# Designing an antibody Fv against a Paenibacillus cold-shock DNA-binding domain protein

Target, with residues written without a prefix: MEAETSSKRLTGTVRKFNDPKGYGFVDVDGTGERLFFHINESIEPGLGWLSYGERISFEIGEDAKGRNHAVKIKLIGGRK

Starting Fv, with heavy (H:) and light (L:) chains each numbered sequentially: VH: QVQLQESGGGLVQPRGSLKLSCAASGFTFSDDDMNWVRQAPGKGLEWVARIRRFSRSYATYYADSVRDRFTISRDDSQSMLYLQMNNLKTEDTGIYYCVREVLLNSTDYWGQGTTLTVSS VL: DIQLTQSPSSLAVSAGEKVTMNCKSSQNPEGDYPADFYLAWYRQKPGQSPKLLIYWADDRYSGVPDRFTGSGSGTDFTLTISSVQAEDLAVYYCKQWGLYDTFGGGTKLEIK

This is the structural model for those sequences.
């Protein structure tokens, strides 16, 4: 019997972003926990950076070493 | 409140066997990977084993020093983590910590440990 | 497996002094992306379980005082304590994590 990864989308608020290196952390809504992300996991066309306090949606992905990060990242509501 | 309570430590002769338990509460146990970490008296920390969460089919991983002698297992319905230790050696002596690995960020919570002594 | 080498193995300093300790990895502990370092630092006070200080090489865990700073990249990582206090008497461990985890041998910090 195989277990499948949930495709649940989560939401959160960007807490940190290192623009030169392209990584950041999102506070995941409802959990009190933060999750690593790299901007290259964004599916928004042309999105190369995020700012503290921006709202994003994402899924949990797992890298080759078994660690979770945010993937399929989209802005909530876009930039105005 | 997250709680991890190890039990089952004791005095065992070389080549003996012992099973450690860890009772977990205060979080959704089935969502998290679980680990055992040990520390010999006056020595450093040594990771022993990991058992993955339900969504990863409970896959297991072992340090070379314990492979084929130790078996990590879990019972999600009772929120219990186990370590079956066979063919024990004097170098297995130490404090054994139950360690919860948080799903989202892999930060961890440690129990207080249970002591295993392997001596003739 | 990745091997972690910590140095020095021990040191003693006076309260208020700056301390730097090192962790060298036999392989780059990066994840899928640059700067995604799976390297953490722990403090173990006498008679206690280890406590996480630094995660992701340089991200201070919640509640950890500002005097603790992690840094480094590639294979060379440091933990700095900017002004050592009496409660910092402990052994400090670096760890890389993944499917298999590895701890360094530890650095014992004593306060004169």
């Amino acid at each position: 019997m195989e277990a499948e990864t949930s495709s649940k989308r989560l939401t959160g608020t960007v807490r940190k972003f290192n623009d030169p290196k392209g990584y950041g952390f999102v506070d995941v809504d409802g959990t009190g926990e933060r999750l690593f992300f790299h901007i290259n996991e964004s599916i928004e066309p042309g999105l190369g950076w995020l700012s503290y306090g921006e709202r994003i949606s994402f899924e949990i992905g797992e890298d080759a070493k078994g660690r979770n990060h945010a993937v399929k990242i989209k802005l909530i509501g876009g930039r105005k | 409140q997250v709680q991890l309570q190890e039990s089952g430590g004791g005095l065992v002769q070389p080549r003996g066997s012992l099973k450690l338990s860890c009772a977990a509460s205060g979080f959704t146990f089935s969502d998290d990977d679980m680990n055992w970490v040990r520390q010999a008296p006056g020595k450093g920390l040594e990771w022993v084993a990991r058992i993955r969460r339900f969504s990863r089919s409970y896959a297991t991983y072992y340090a070379d020093s314990v492979r084929d002698r130790f078996t990590i297992s879990r019972d999600d319905s009772q929120s219990m983590l186990y370590l079956q230790m066979n063919n024990l050696k004097t170098e297995d002596t130490g404090i054994y910590y139950c360690v919860r690995e948080v799903l989202l960020n892999s930060t961890d919570y440690w129990g207080q440990g249970t002591t295993l002594t392997v001596s003739s | 497996d990745i091997q972690l080498t910590q140095s020095p193995s021990s040191l003693a300093v006076s309260a208020g002094e700056k301390v730097t300790m090192n962790c060298k990895s036999s392989q780059n502990p990066e994840g899928d992306y640059p700067a995604d370092f799976y390297l953490a630092w722990y403090r173990q006070k006498p008679g206690q379980s280890p406590k996480l200080l630094i995660y992701w090489a340089d991200d201070r865990y919640s509640g950890v005082p500002d005097r603790f700073t992690g840094s480094g990249s590639g294979t060379d990582f440091t933990l700095t304590i900017s002004s050592v206090q009496a409660e910092d008497l402990a052994v400090y461990y670096c760890k890389q994590w993944g499917l298999y985890d590895t701890f360094g041998g530890g650095t014992k910090l004593e306060i004169k």

Every structure and effect described here comes from computational prediction, not measurement.

## 1. H:N105I

Swapped into the starting design, our first template, H:N105I is predicted to impair binding. This CDR-H3 asparagine hydrogen bonds to E33 and the backbone of R34. An isoleucine side chain can make neither bond, which may be why the candidate cannot be placed reliably on the target.

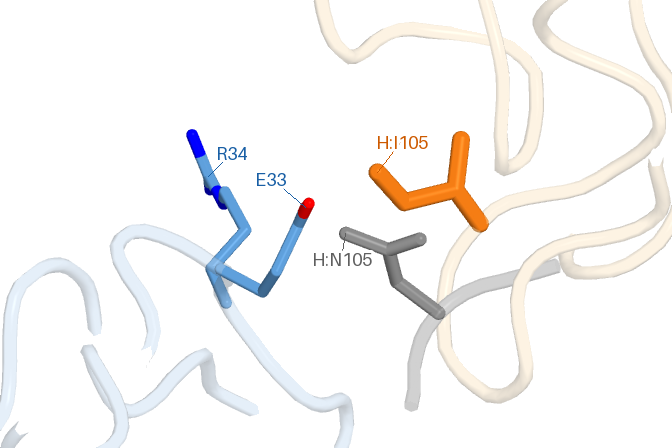
H:N105I, overlaid on the template's pose near E33 and R34, with the old side chain gray, the new one orange and target residues blue. Throughout, dashed lines are the polar contacts of just the one model drawn; the description keeps to bonds found in a majority of the models.

## 2. H:S57V and L:D36A

With H:S57V and L:D36A in place, the binder roughly matches the template in the model. Position H:57, in CDR-H2, makes no lasting contact with either side chain. In CDR-L1, alanine still rests on F36 and removes a negative charge near D63, while L:Y55 picks up R34. Any electrostatic relief brings no clear net gain, so the template stays.

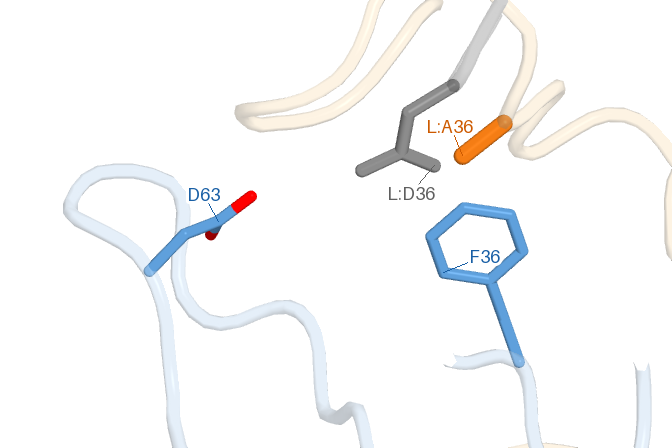
L:D36A beside F36 and D63.

## 3. H:R56A and L:Y33R

Predicted binding of the H:R56A, L:Y33R candidate is weaker than the template's. Alanine gives up a CDR-H2 salt bridge to E62, and arginine replaces a CDR-L1 ring that lies against H38 and E41 and hydrogen bonds to the latter. No trustworthy pose emerges, and either loss could be responsible.

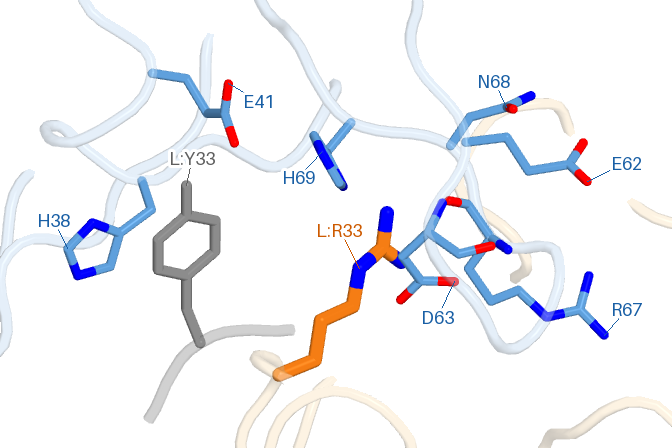
L:Y33R on the template's pose, with target residues including H38, E41 and H69.

## 4. H:R56K and L:D59S

The computed verdict on H:R56K with L:D59S is improved binding. Lysine keeps the salt bridge to E62, though not arginine's packing, and H:R53 loses its own bridge to that glutamate. In CDR-L2, serine gives up a salt bridge to R34 and only grazes it.

Meanwhile, L:Y55 settles against R34, L:F37 meets Y23, and the H:L104 backbone bonds to N68. These gains may outweigh the lost ion pairs, which are often worth little when exposed to water. The mutations cannot be credited separately, and both enter the template.

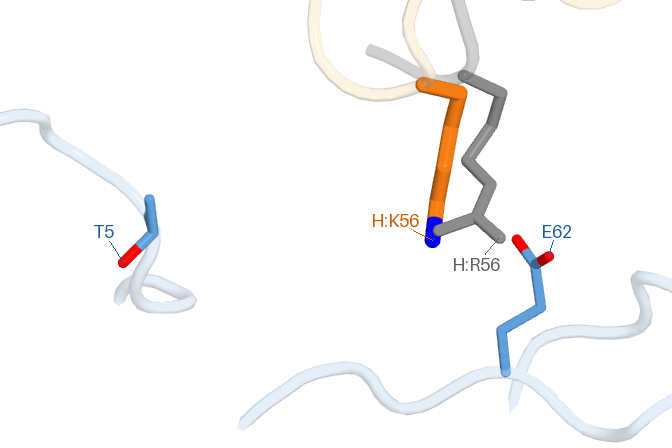
H:R56K with T5 and E62.

## 5. H:L103R

Introduced into the new template, H:L103R sharply impairs predicted binding. The CDR-H3 leucine only brushes N68, whereas the arginine version makes a backbone hydrogen bond to it. Other polar contacts appear too, but H:V102 comes off E33 and H:L104 off both V28 and E33. A long, charged side chain here seems to unsettle its neighbors' packing.

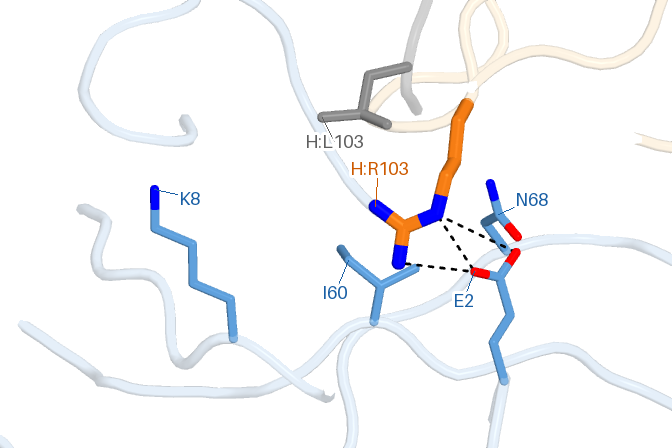
H:L103R among E2, K8, I60 and N68.

## 6. H:R53Q and L:Y55D

Carrying H:R53Q and L:Y55D, the binder is expected to fall far short of the template. H:R53, in CDR-H2, now hardly reaches E62, but the framework residue L:Y55 lies against R34 and hydrogen bonds to its backbone. Aspartate complements the charge of R34 yet lacks the ring's surface and reach. That makes it the likelier culprit, though the model finds no dependable pose to confirm this.

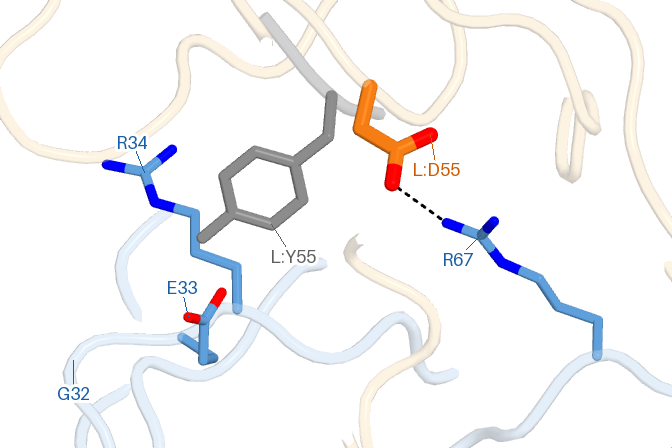
L:Y55D near G32, E33, R34 and R67.

## 7. L:L99F

The L:L99F candidate is predicted to bind more strongly than the template. The CDR-L3 leucine covers K65 and G66, with a main-chain hydrogen bond to K65. Phenylalanine keeps all this and extends to E62, although H:L104 loses its bond to N68. The broader, flat side chain probably covers this turn of the target better, and it joins the template.

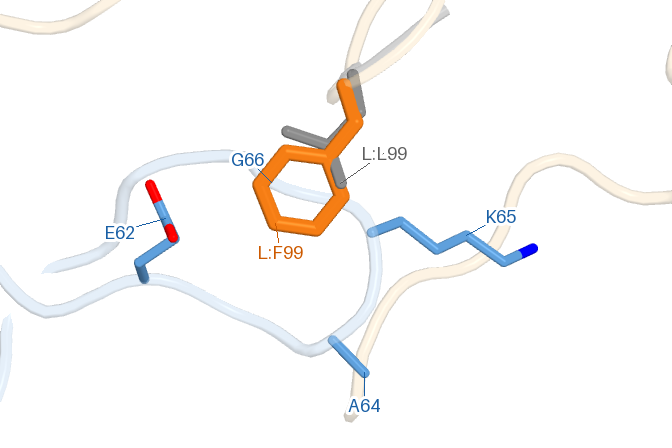
L:L99F against E62, A64, K65 and G66.

## 8. L:Y38Q and L:F99A

For L:Y38Q with L:F99A, the prediction is greatly reduced binding. Two rings go at once: the CDR-L1 tyrosine on R67 and the phenylalanine over E62, K65 and G66. The model cannot settle on a pose, plausibly because too little grip remains on this stretch of the target.

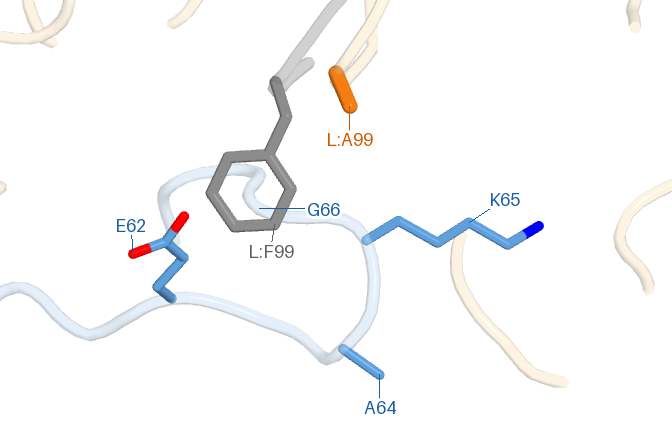
L:F99A with E62, A64, K65 and G66.

## 9. H:L103F and L:F99L

Together, H:L103F and L:F99L weaken modelled binding. At H:103, phenylalanine preserves leucine's contact with I60 and the backbone bond to N68. At L:99, leucine holds K65 and G66 but loses E62. Since this undoes the helpful mutation of candidate 7, the reversal is the simpler explanation.

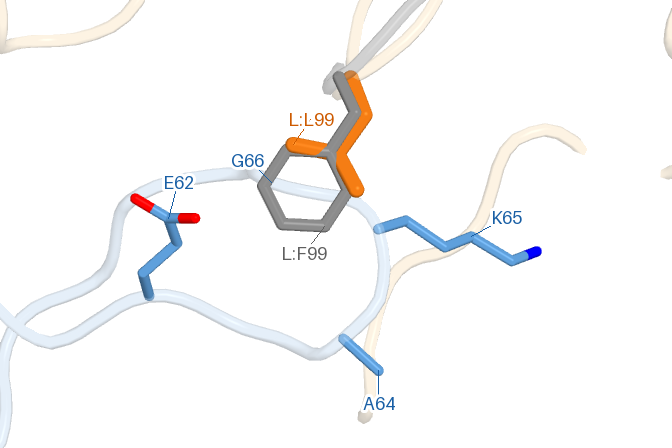
L:F99L beside E62, A64, K65 and G66.

## 10. H:S106K and L:F99Y

With H:S106K and L:F99Y, the binder underperforms the template in the prediction. The CDR-H3 serine skims E33 and R34. Lysine leans on E33 without forming a salt bridge, while H:T107 loses its packing and hydrogen bond there. Tyrosine retains K65 and G66 but not E62, so either mutation could carry the cost.

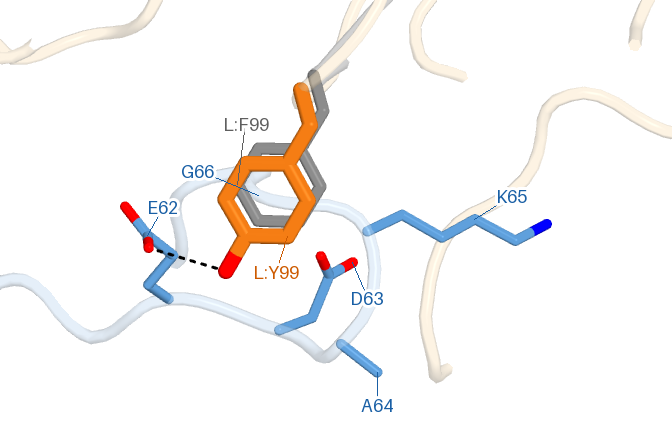
L:F99Y along the target segment from E62 to G66.

## 11. H:S106Q and L:Y38I

Computed binding for H:S106Q with L:Y38I is far weaker than the template's, and the docking becomes uncertain. The serine offers little contact to lose, though glutamine needs more room. Isoleucine removes the flat aromatic face against R67, a natural partner for arginine that a branched aliphatic group probably replaces poorly.

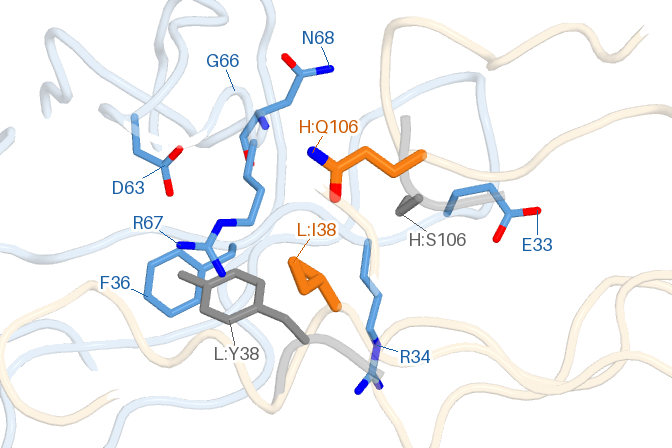
L:Y38I and H:S106Q, with target residues including E33, R34, R67 and N68.

## 12. L:Y33S and L:D36N

The model's verdict on L:Y33S with L:D36N is reduced binding. In this template, L:Y33 spans F36, H38, N40 and E41 and hydrogen bonds to E41, while L:D36 only grazes K21. Neither replacement keeps a stable contact. The tyrosine has much more to lose and is the likelier cause.

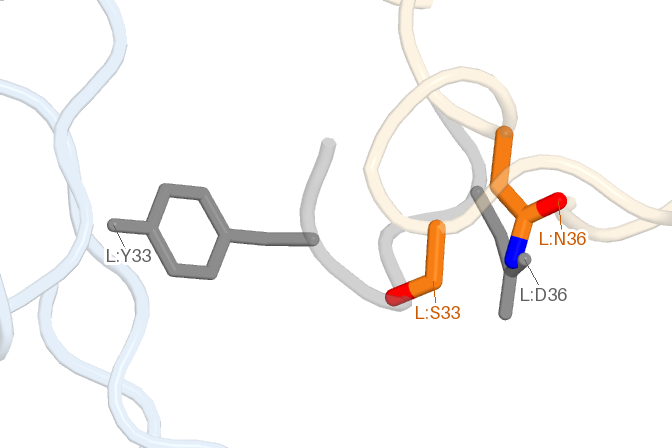
L:Y33S and L:D36N, with the earlier binder overlaid on the new pose and no target residue near enough to draw.

## 13. H:L103Q and H:S106R

Placed in the template, H:L103Q and H:S106R are predicted to impair binding severely. Glutamine keeps the backbone bond to N68 but leaves the hydrophobic I60. Arginine reaches the backbone of G66, while H:L104 and H:T107 come off E33. As in candidate 5, extra hydrogen bonds apparently fail to compensate for disturbed CDR-H3 packing.

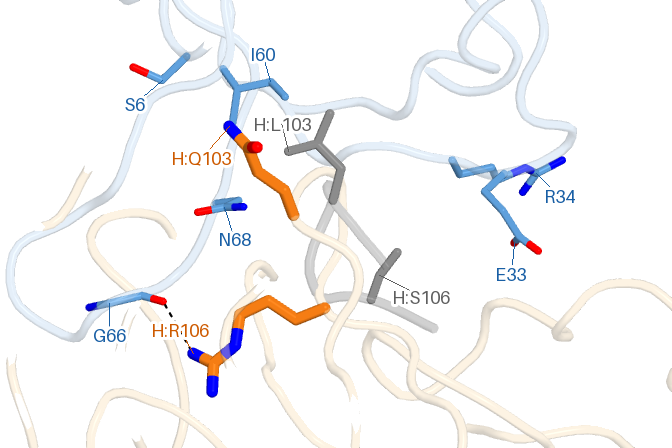
H:L103Q and H:S106R, with target residues including E33, I60, G66 and N68.

## 14. L:G31A and L:F99W

With L:G31A and L:F99W in place, the binder trails the template by a wide computed margin. Alanine loses the CDR-L1 glycine's light touch on D63 and R67. Tryptophan holds K65 and G66 and bonds to the A64 backbone, but no longer covers E62. The H:K56 salt bridge and the L:E30 backbone bonds to K65 and R67 also disappear. An oversized ring or a loop deprived of glycine's flexibility could explain this.

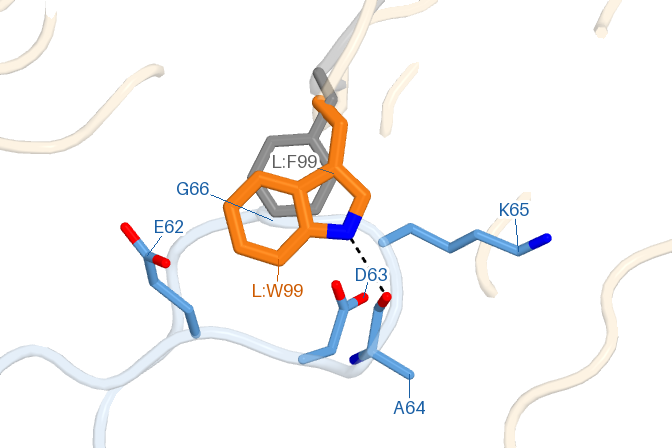
L:F99W beside E62, D63, A64, K65 and G66.

## 15. H:L104T and L:D36E

The candidate with H:L104T and L:D36E has stronger predicted binding than the template. Threonine gives up most of the CDR-H3 leucine's packing on V28, E33, L35 and I60. Glutamate, one methylene longer than the aspartate that grazed K21, lies against F36 and H69 and hydrogen bonds to H69.

Nearby, L:A35 gains Y23, L:W56 gains L35, and L:Y38 bonds to the N68 backbone, while H:L103 and H:N105 release N68. The light chain appears to seat more closely, whether through glutamate's reach, the smaller threonine or both. The pair is carried forward.

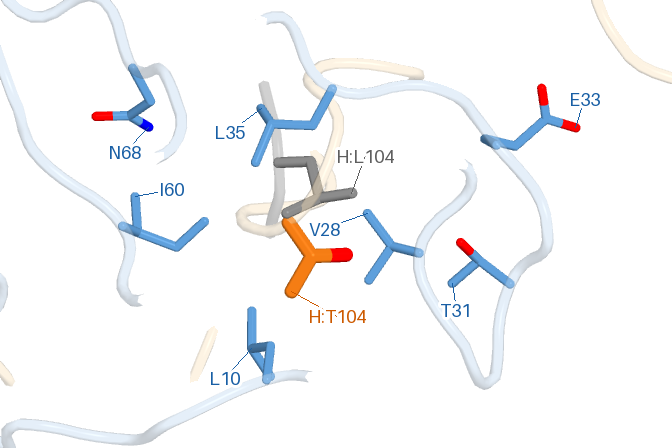
H:L104T, with target residues including V28, E33, L35 and I60.

## 16. L:E36H and L:W56A

L:E36H with L:W56A yields much reduced binding in the model. Histidine abandons F36 and H69 and merely brushes Y23. Alanine removes a CDR-L2 indole that covers F25, R34, L35 and F36, along with a hydrogen bond to the R34 backbone. The pose shifts and L:Y33 slips off N40 and E41, suggesting that one or both positions anchor the light chain.

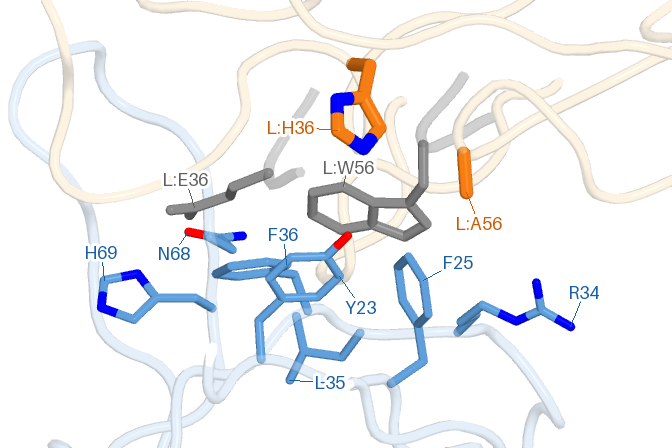
L:W56A and L:E36H, with target residues including F25, R34, F36 and H69.

## 17. L:Y38H

On its own, L:Y38H strongly impairs predicted binding. Histidine still lies against R67 but loses the hydrogen bond to the N68 backbone, and a regained bond from H:L103 to N68 does not compensate. A ring alone seems insufficient; tyrosine's size and hydroxyl probably matter too.

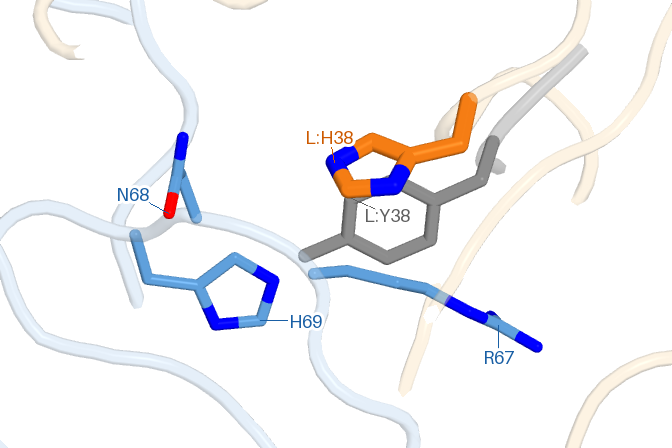
L:Y38H next to R67, N68 and H69.

## 18. H:R53I and L:Y33D

Bearing H:R53I and L:Y33D, the binder is predicted to do far worse than the template. Position H:53 makes no lasting contact before or after. Aspartate forfeits all of the tyrosine's contacts with F36, H38, N40, E41 and H69, and its charge may be unwelcome near E41. The pose moves, pulling L:A35 off Y23 and L:E36 off F36.

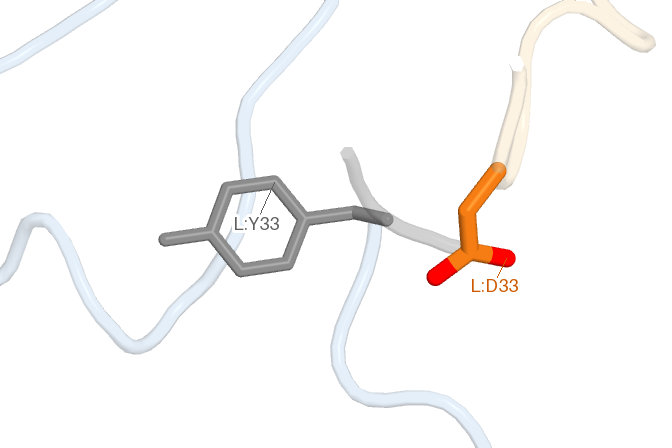
L:Y33D, with the earlier binder overlaid on the new pose and no target residue close enough to show.

## The final design

Candidate 15 is the best overall, with a confidently modelled interface and predicted binding far stronger than at the start. It carries H:R56K, H:L104T, L:D36E, L:D59S and L:L99F.

Final Fv: VH: QVQLQESGGGLVQPRGSLKLSCAASGFTFSDDDMNWVRQAPGKGLEWVARIRRFSKSYATYYADSVRDRFTISRDDSQSMLYLQMNNLKTEDTGIYYCVREVLTNSTDYWGQGTTLTVSS VL: DIQLTQSPSSLAVSAGEKVTMNCKSSQNPEGDYPAEFYLAWYRQKPGQSPKLLIYWADSRYSGVPDRFTGSGSGTDFTLTISSVQAEDLAVYYCKQWGFYDTFGGGTKLEIK

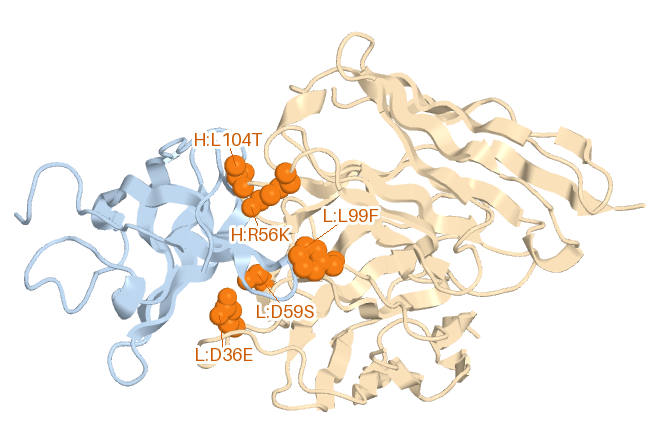
The final complex, with the target pale blue, the binder pale orange and the mutated side chains as orange spheres.

## What this target wants

The predictions favor an interface carried by light-chain aromatics: tyrosine at L:33 across the H38 and E41 patch, tyrosine at L:38 on R67 and N68, tyrosine at L:55 on R34, tryptophan at L:56 over F25 and F36, and phenylalanine at L:99 along the turn at K65. Only L:38 and L:99 are tested alone, so the others rest on paired mutations and contacts.

Around these, the models favor glutamate at L:36 reaching H69, positive charges at H:52 and H:56 for E62, and leucine at H:103 against I60. Threonine at H:104 and serine at L:59 are accommodated, and the original asparagine at H:105 is preferred to isoleucine.

The predictions argue against shrinking the aromatics, putting long polar side chains at H:103, or trading packing for extra hydrogen bonds. Candidates that enlarge H:S106 or L:G31 also fare poorly, though always with a second mutation present.